# Tuning a minibinder against a nitrate ABC transporter ATP-binding protein

The target is the nitrate ABC transporter ATP-binding protein from Pseudomonadota, possibly a single domain of it.

Target sequence: MPADALFPIAETLQILRFADVQSGDILLTEAGRAFAAADIDDRKDLFARHLLAHVPLAAHIRHVLEERPTHKAPWSRFEDELEDHMSEEFADESLRAVITWARYGESFAYDEQLQQFSLGAED

Starting binder sequence: MSKKKLTREERIEEVVEVLAFMYRLTELGKDEIDEKELEKLKKEVYKAAKELEKKPGGGKPFKLLADD

Here is the predicted structure of the unmutated complex.
Amino acid sequence: MPADALFPIAETLQILRFADVQSGDILLTEAGRAFAAADIDDRKDLFARHLLAHVPLAAHIRHVLEERPTHKAPWSRFEDELEDHMSEEFADESLRAVITWARYGESFAYDEQLQQFSLGAED
Amino acid sequence: MSKKKLTREERIEEVVEVLAFMYRLTELGKDEIDEKELEKLKKEVYKAAKELEKKPGGGKPFKLLADD
Repeated sequence: MPADALFPIAETLQILRFADVQSGDILLTEAGRAFAAADIDDRKDLFARHLLAHVPLAAHIRHVLEERPTHKAPWSRFEDELEDHMSEEFADESLRAVITWARYGESFAYDEQLQQFSLGAED
Repeated sequence: MSKKKLTREERIEEVVEVLAFMYRLTELGKDEIDEKELEKLKKEVYKAAKELEKKPGGGKPFKLLADD
């Protein structure tokens, strides 16, 4: 793996409140240590809670899906909204990262073929 | 593992494991891997962190554990 790939990973952990990056050092927070020590099921639950609490885009997507009668929304619903405030490239990267994290935390799903977000893709 | 106080090396291993998890999830698109693959990835993460620790780029290099 390229060494500089660790910088965005550390930043993500800081956003999720699993780590602090202070003066070039990375330390786990109390939650990060709990995450490291947890079994697989507890890790997933803790991750999902921190994702929705600390990543506004993830919380926003879930909220919009909950409010829609179909519990579904197209990619463009969020992509167009983000492009009002950031570049297309950054918007795409942000959505793809959140999709990956939400899939792990089971907060919502994204169907690549349909280009569609949904709440309950899995049974 | 018991709830006892961790050694410095054990704390570094926790940081490495959490970094490896996020890398696996975000860059590899995998939410689960077997123990063998996880240990290999943790070694790669540790090695990358040591390389970053030596780089002079932005002042303080990236360190896995603070000395506080």

All structures and binding effects described here were predicted by computation, not measured in a laboratory.

## Around the target's L6, F7 and I26

The first design paired L25F, in the binder's first helix, with F62L, in its C-terminal loop, and the predicted call was much worse than the parent sequence. L25 had rested against the target's F47, T100 and Y104, but phenylalanine kept only Y104. Leucine at 62 still reached the target's L6, F7 and I26 but lost A10, and the binder's T26 gave up its hydrogen bond to the target's W101. Both mutations preserved hydrophobicity, which suggests that shape mattered, though their effects could not be separated.

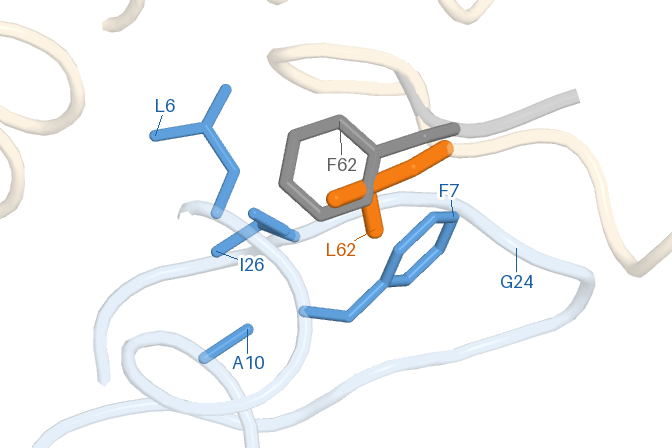
F62L beside the target's L6, F7, A10 and I26, with the old side chain gray, the new one orange and target residues blue. The close-ups each come from a single predicted structure, whose polar contacts are dashed; only those that persist from model to model count as bonds in the text.

A49H, in the second helix, was predicted to be strongly unfavorable. Alanine had only grazed the target's L6, while histidine brushed G24, D25 and I26 in a shifted pose. The binder's F62 came away from the target's L6 and I26, and its L52 from the target's A3. The larger ring probably did not fit without displacing these neighbors.

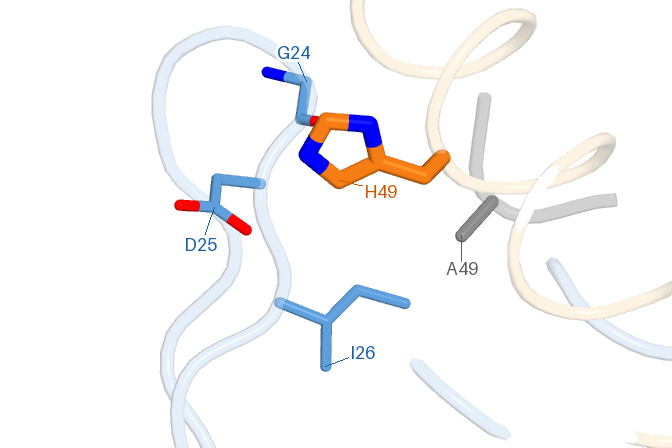
A49H near the target's G24, D25 and I26, with the old binder laid onto the new pose.

Given F62V and L64I, both in the C-terminal loop, the model expected diminished binding. Isoleucine firmed up a marginal contact with the target's I26, but valine retained only F7 from the patch that phenylalanine had covered. The binder's first helix also lost contacts with the target's A5, I9 and I26. A short, branched side chain at 62 may have left too much of the patch unfilled, although it was not tested alone.

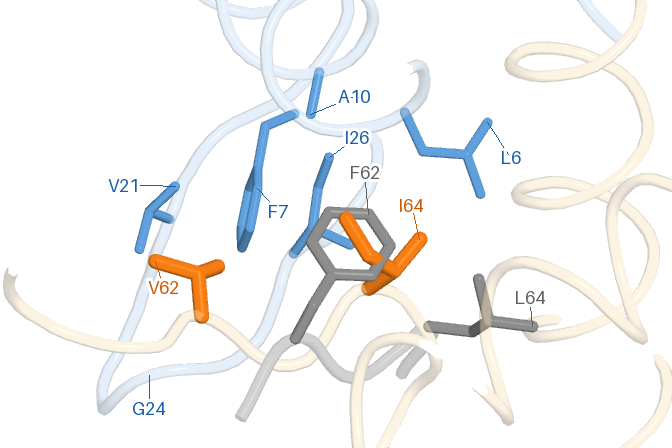
F62V and L64I with the target's L6, F7, A10 and I26.

For E51N, in the second helix, the predicted call was essentially no difference. Glutamate had made only glancing contact with the target's A3, and asparagine found no lasting partner. Neither the charge nor the length of this peripheral side chain seemed to matter much.

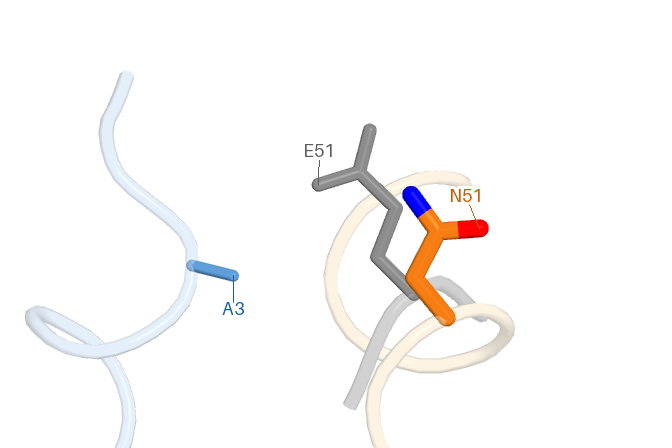
E51N near the target's A3.

K60R, in the C-terminal loop, came out favorable in the prediction. Lysine had made no consistent contact, whereas arginine lay against the target's F7. Its flat, positively charged guanidinium group suits an aromatic ring, which may explain the gain. The binder's P61 also picked up the target's S23, and its L19 reached the target's A10. K60R was carried forward in the parent sequence.

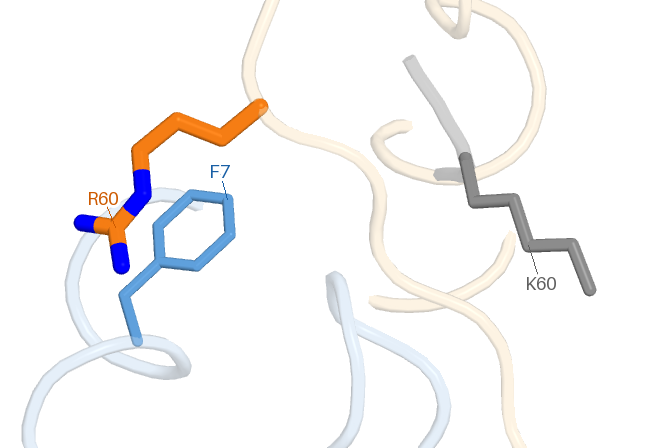
K60R beside the target's F7, with the old binder laid onto the new pose.

## The first helix and the N-terminal tail

With V18E in the first helix, the model expected greatly diminished binding. Valine had sat among the target's nonpolar L13, L28, F35 and A36. Glutamate lost L13, though it reached G32 and formed a hydrogen bond to the backbone of A36. The binder's L19, M22 and T26 each lost packing too. Moving a carboxylate from water into greasy surroundings is costly, and the new bond probably could not repay that cost.

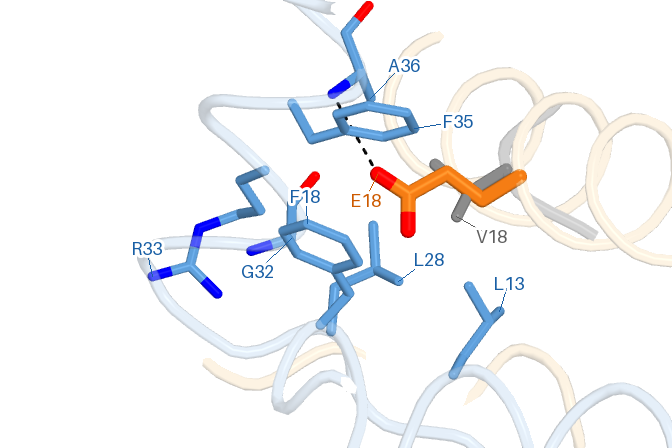
V18E among the target's L13, L28, G32, F35 and A36.

K3T, in the binder's N-terminal tail, drew a predicted call of no real difference. Neither lysine nor threonine held on to the target, so there was no evident interaction to lose or gain.

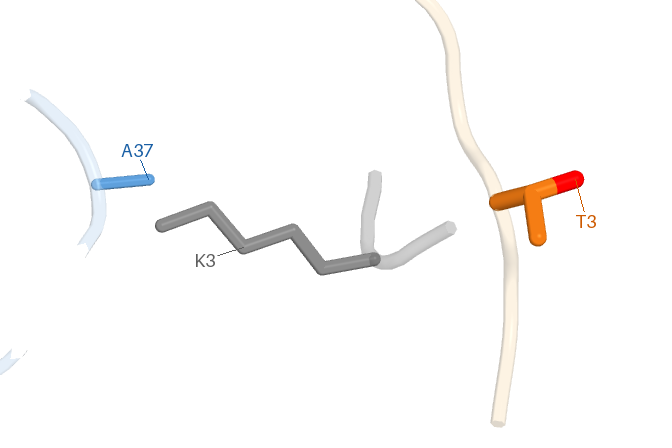
K3T with the target's A37.

K3S was likewise predicted to have little effect. Serine also stayed free of the target. Together, these designs suggested that the lysine's charge was dispensable and that a small polar replacement added nothing.

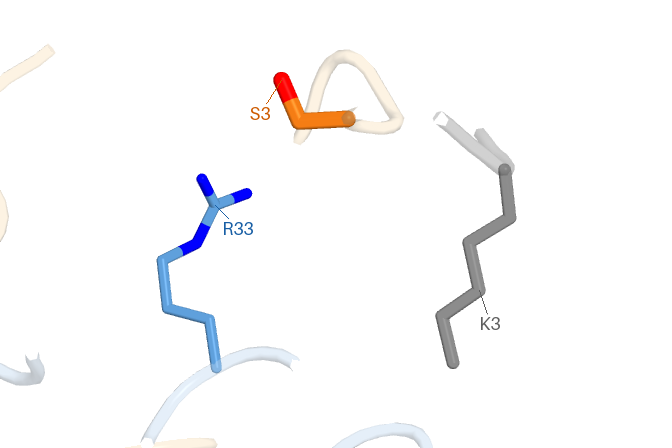
K3S with the target's R33, with the old binder laid onto the new pose.

## The second helix and the loops

Given V45A in the second helix and L64F in the C-terminal loop, the model expected sharply diminished binding. Valine had packed against the target's M1, but alanine only skimmed M1 and L6. The pose moved, and position 64 left the edge of the target's I26 to meet S94. The binder's R60 lost the target's F7, and its F21 lost the target's F47. Either the trimmed helix contact or the bulkier loop residue could have unseated the binder.

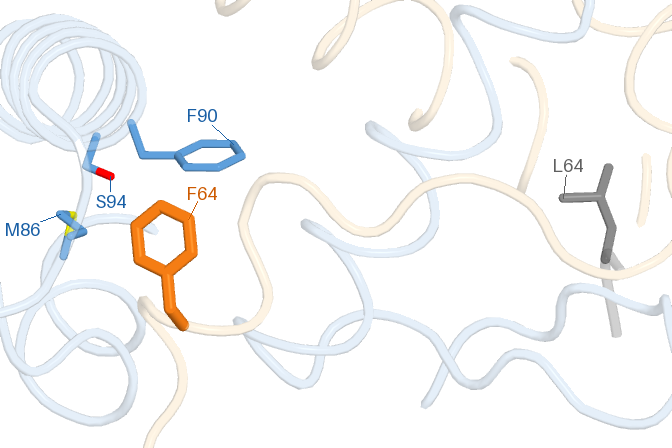
L64F near the target's M86, F90 and S94, with the old binder laid onto the new pose.

The next design combined E44I, in the second helix, with F62Y, and the predicted call was much worse. Isoleucine touched the target's M1, as glutamate had. Tyrosine, however, left the target's L6, F7 and I26 for P8, and several first-helix contacts disappeared. Its hydroxyl may have been hard to accommodate in the nonpolar patch, but a contribution from E44I could not be excluded.

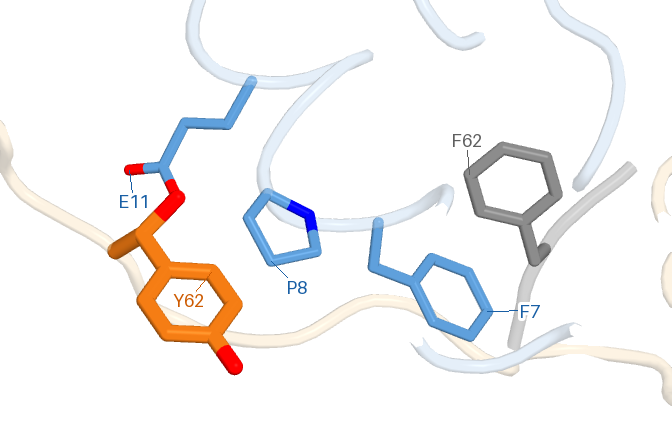
F62Y near the target's F7, P8 and E11, with the old binder laid onto the new pose.

D31Y, in the loop between the helices, together with K63V, in the C-terminal loop, was predicted to be highly unfavorable. Aspartate had formed a salt bridge with the target's K44 and touched Y104. Tyrosine kept Y104 and added T100 and R103, but could not replace the charge pairing. Valine preserved the backbone hydrogen bonds from 63 to the target's G24 and I26, and added contact with D25. The lost salt bridge and reduced packing by the binder's L19, F21 and M22 may have outweighed the additions.

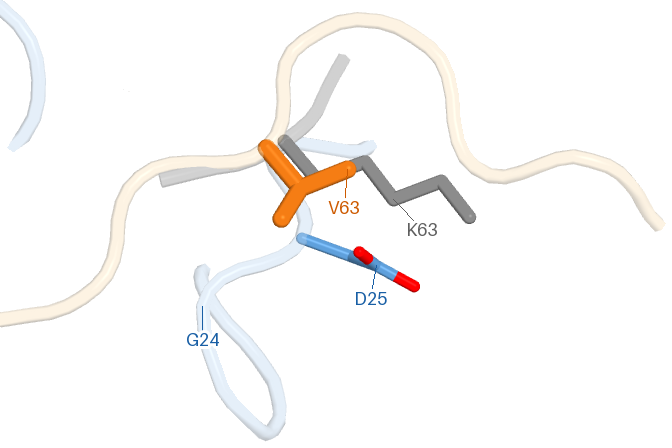
K63V beside the target's G24 and D25.

With the loop mutations R60F and F62I, the model expected binding to be diminished. Phenylalanine at 60 kept the target's F7 and added E11, but isoleucine at 62 lost L6 and F7 and scarcely reached I26. The binder's L65 also lost its backbone hydrogen bond to the target's I26. Supplying a ring at 60 apparently did not make up for removing the one at 62.

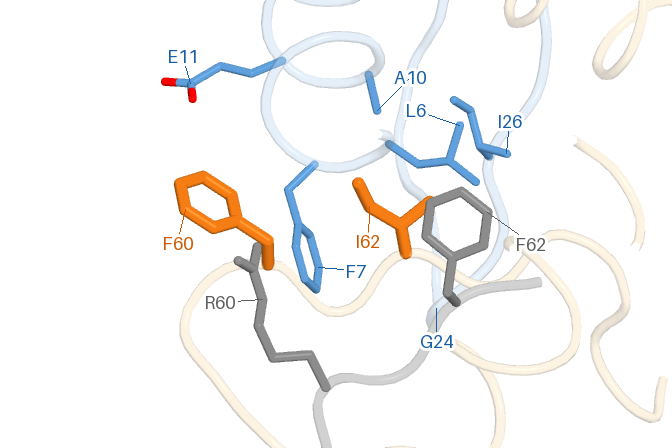
R60F and F62I with the target's L6, F7, E11 and I26.

## The target's hydrophobic face and adjoining strand

For K3Q in the tail with L19H in the first helix, the predicted call was far worse. Glutamine made no lasting contact. Histidine kept leucine's partners, the target's A10 and L13, and added I9 and I26, while the binder's F21 and M22 lost packing. Because other polar residues at 3 had been neutral, the likelier cause was a polar ring crowding a hydrophobic site. Touching more of the target did not guarantee a better fit.

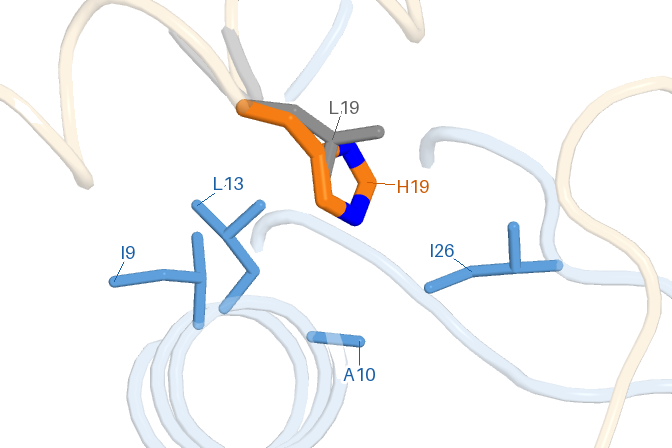
L19H among the target's I9, A10, L13 and I26.

F62W was predicted to be strongly unfavorable. The pose changed, and tryptophan lay against the target's P8, A97 and W101 instead of L6, F7 and I26. The binder's R60 lost the target's F7, and its E53 came close to the target's like-charged D25. As an isolated mutation, this gave direct evidence that an aromatic ring at 62 was not enough. The larger indole probably did not fit the original site.

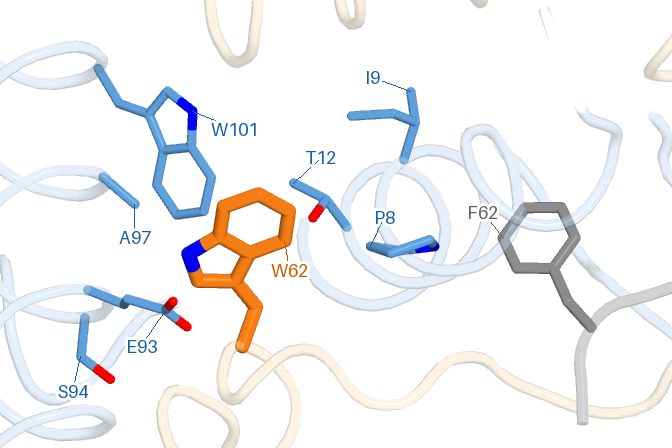
F62W near the target's P8, A97 and W101, with the old binder laid onto the new pose.

Given L41F in the second helix along with F62Y, the model expected greatly diminished binding. Position 41 lost its faint contact with the target's M1. Tyrosine again abandoned the target's L6, F7 and I26, this time merely brushing E11. Seeing the same loss alongside a different mutation strengthened the suspicion that the hydroxyl was unwelcome.

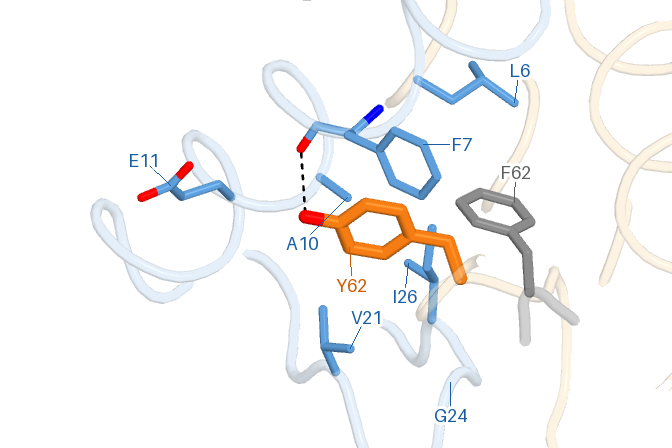
F62Y with the target's L6, F7, E11 and I26.

For K3W in the tail with L65N in the C-terminal loop, the predicted call was better. Tryptophan reached the target's L28 and R33, where lysine had found no partner, and its broad ring is well suited to lying against leucine and arginine. Asparagine gave up leucine's packing against the target's I26 but kept the backbone hydrogen bond to it, stayed against D25 and L27, and added a hydrogen bond to D25. The binder's L19 lost the target's A10. Either mutation, or both, could have produced the gain, and both were kept.

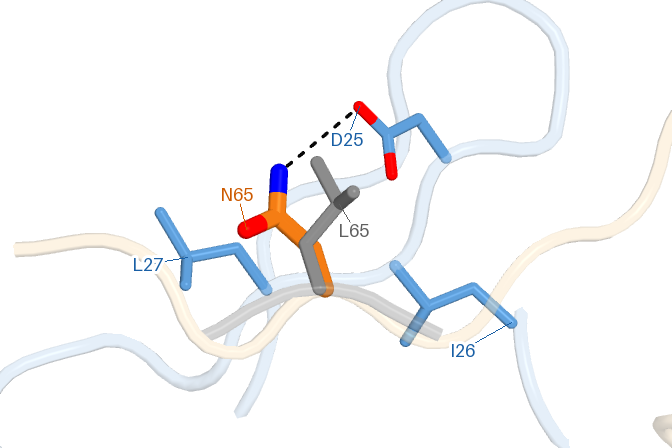
L65N beside the target's D25, I26 and L27.

## What the target wants from a binder

The best design carried K3W, K60R and L65N. It was predicted to bind far better than the starting sequence, with a confidently modelled interface.

Final binder sequence: MSWKKLTREERIEEVVEVLAFMYRLTELGKDEIDEKELEKLKKEVYKAAKELEKKPGGGRPFKLNADD

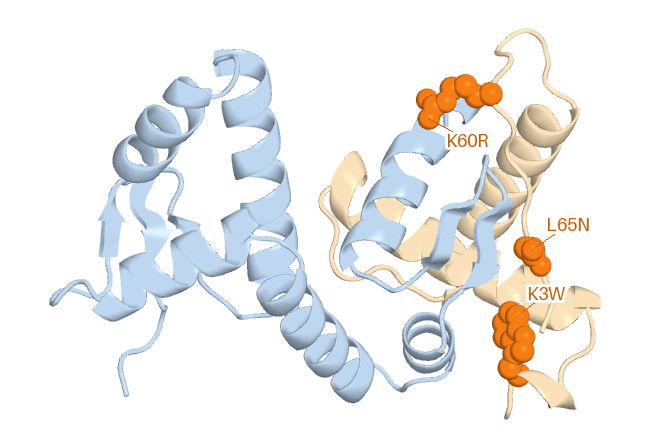
The whole final complex, with the target pale blue, the binder pale orange and the K3W, K60R and L65N side chains as orange spheres.

The predictions favored a closely fitted nonpolar core. On the binder's first helix, V18 and L19 covered the target's L13, while F21, M22 and L25 gathered around its F47. On the second helix, V45, A48 and L52 met the target's N-terminal residues. In the loop, phenylalanine at 62 bridged the target's L6, F7 and I26, and every design that replaced it fared worse, though only tryptophan was tried alone.

Polar contacts framed this core. The binder's E17 paired with the target's R43, its T26 bonded to the target's W101, and its backbone at 63 and 65 bonded to the target's G24 and I26. The predicted gains came at the edges, from arginine at 60 and from the pair of tryptophan at 3 and asparagine at 65.

The predictions argued against a charge at 18 and a bulky residue at 49. Less certainly, because the mutations came in pairs, they also disfavored a polar ring at 19, larger side chains at 25 or 64, a smaller one at 45, and giving up the aspartate at 31.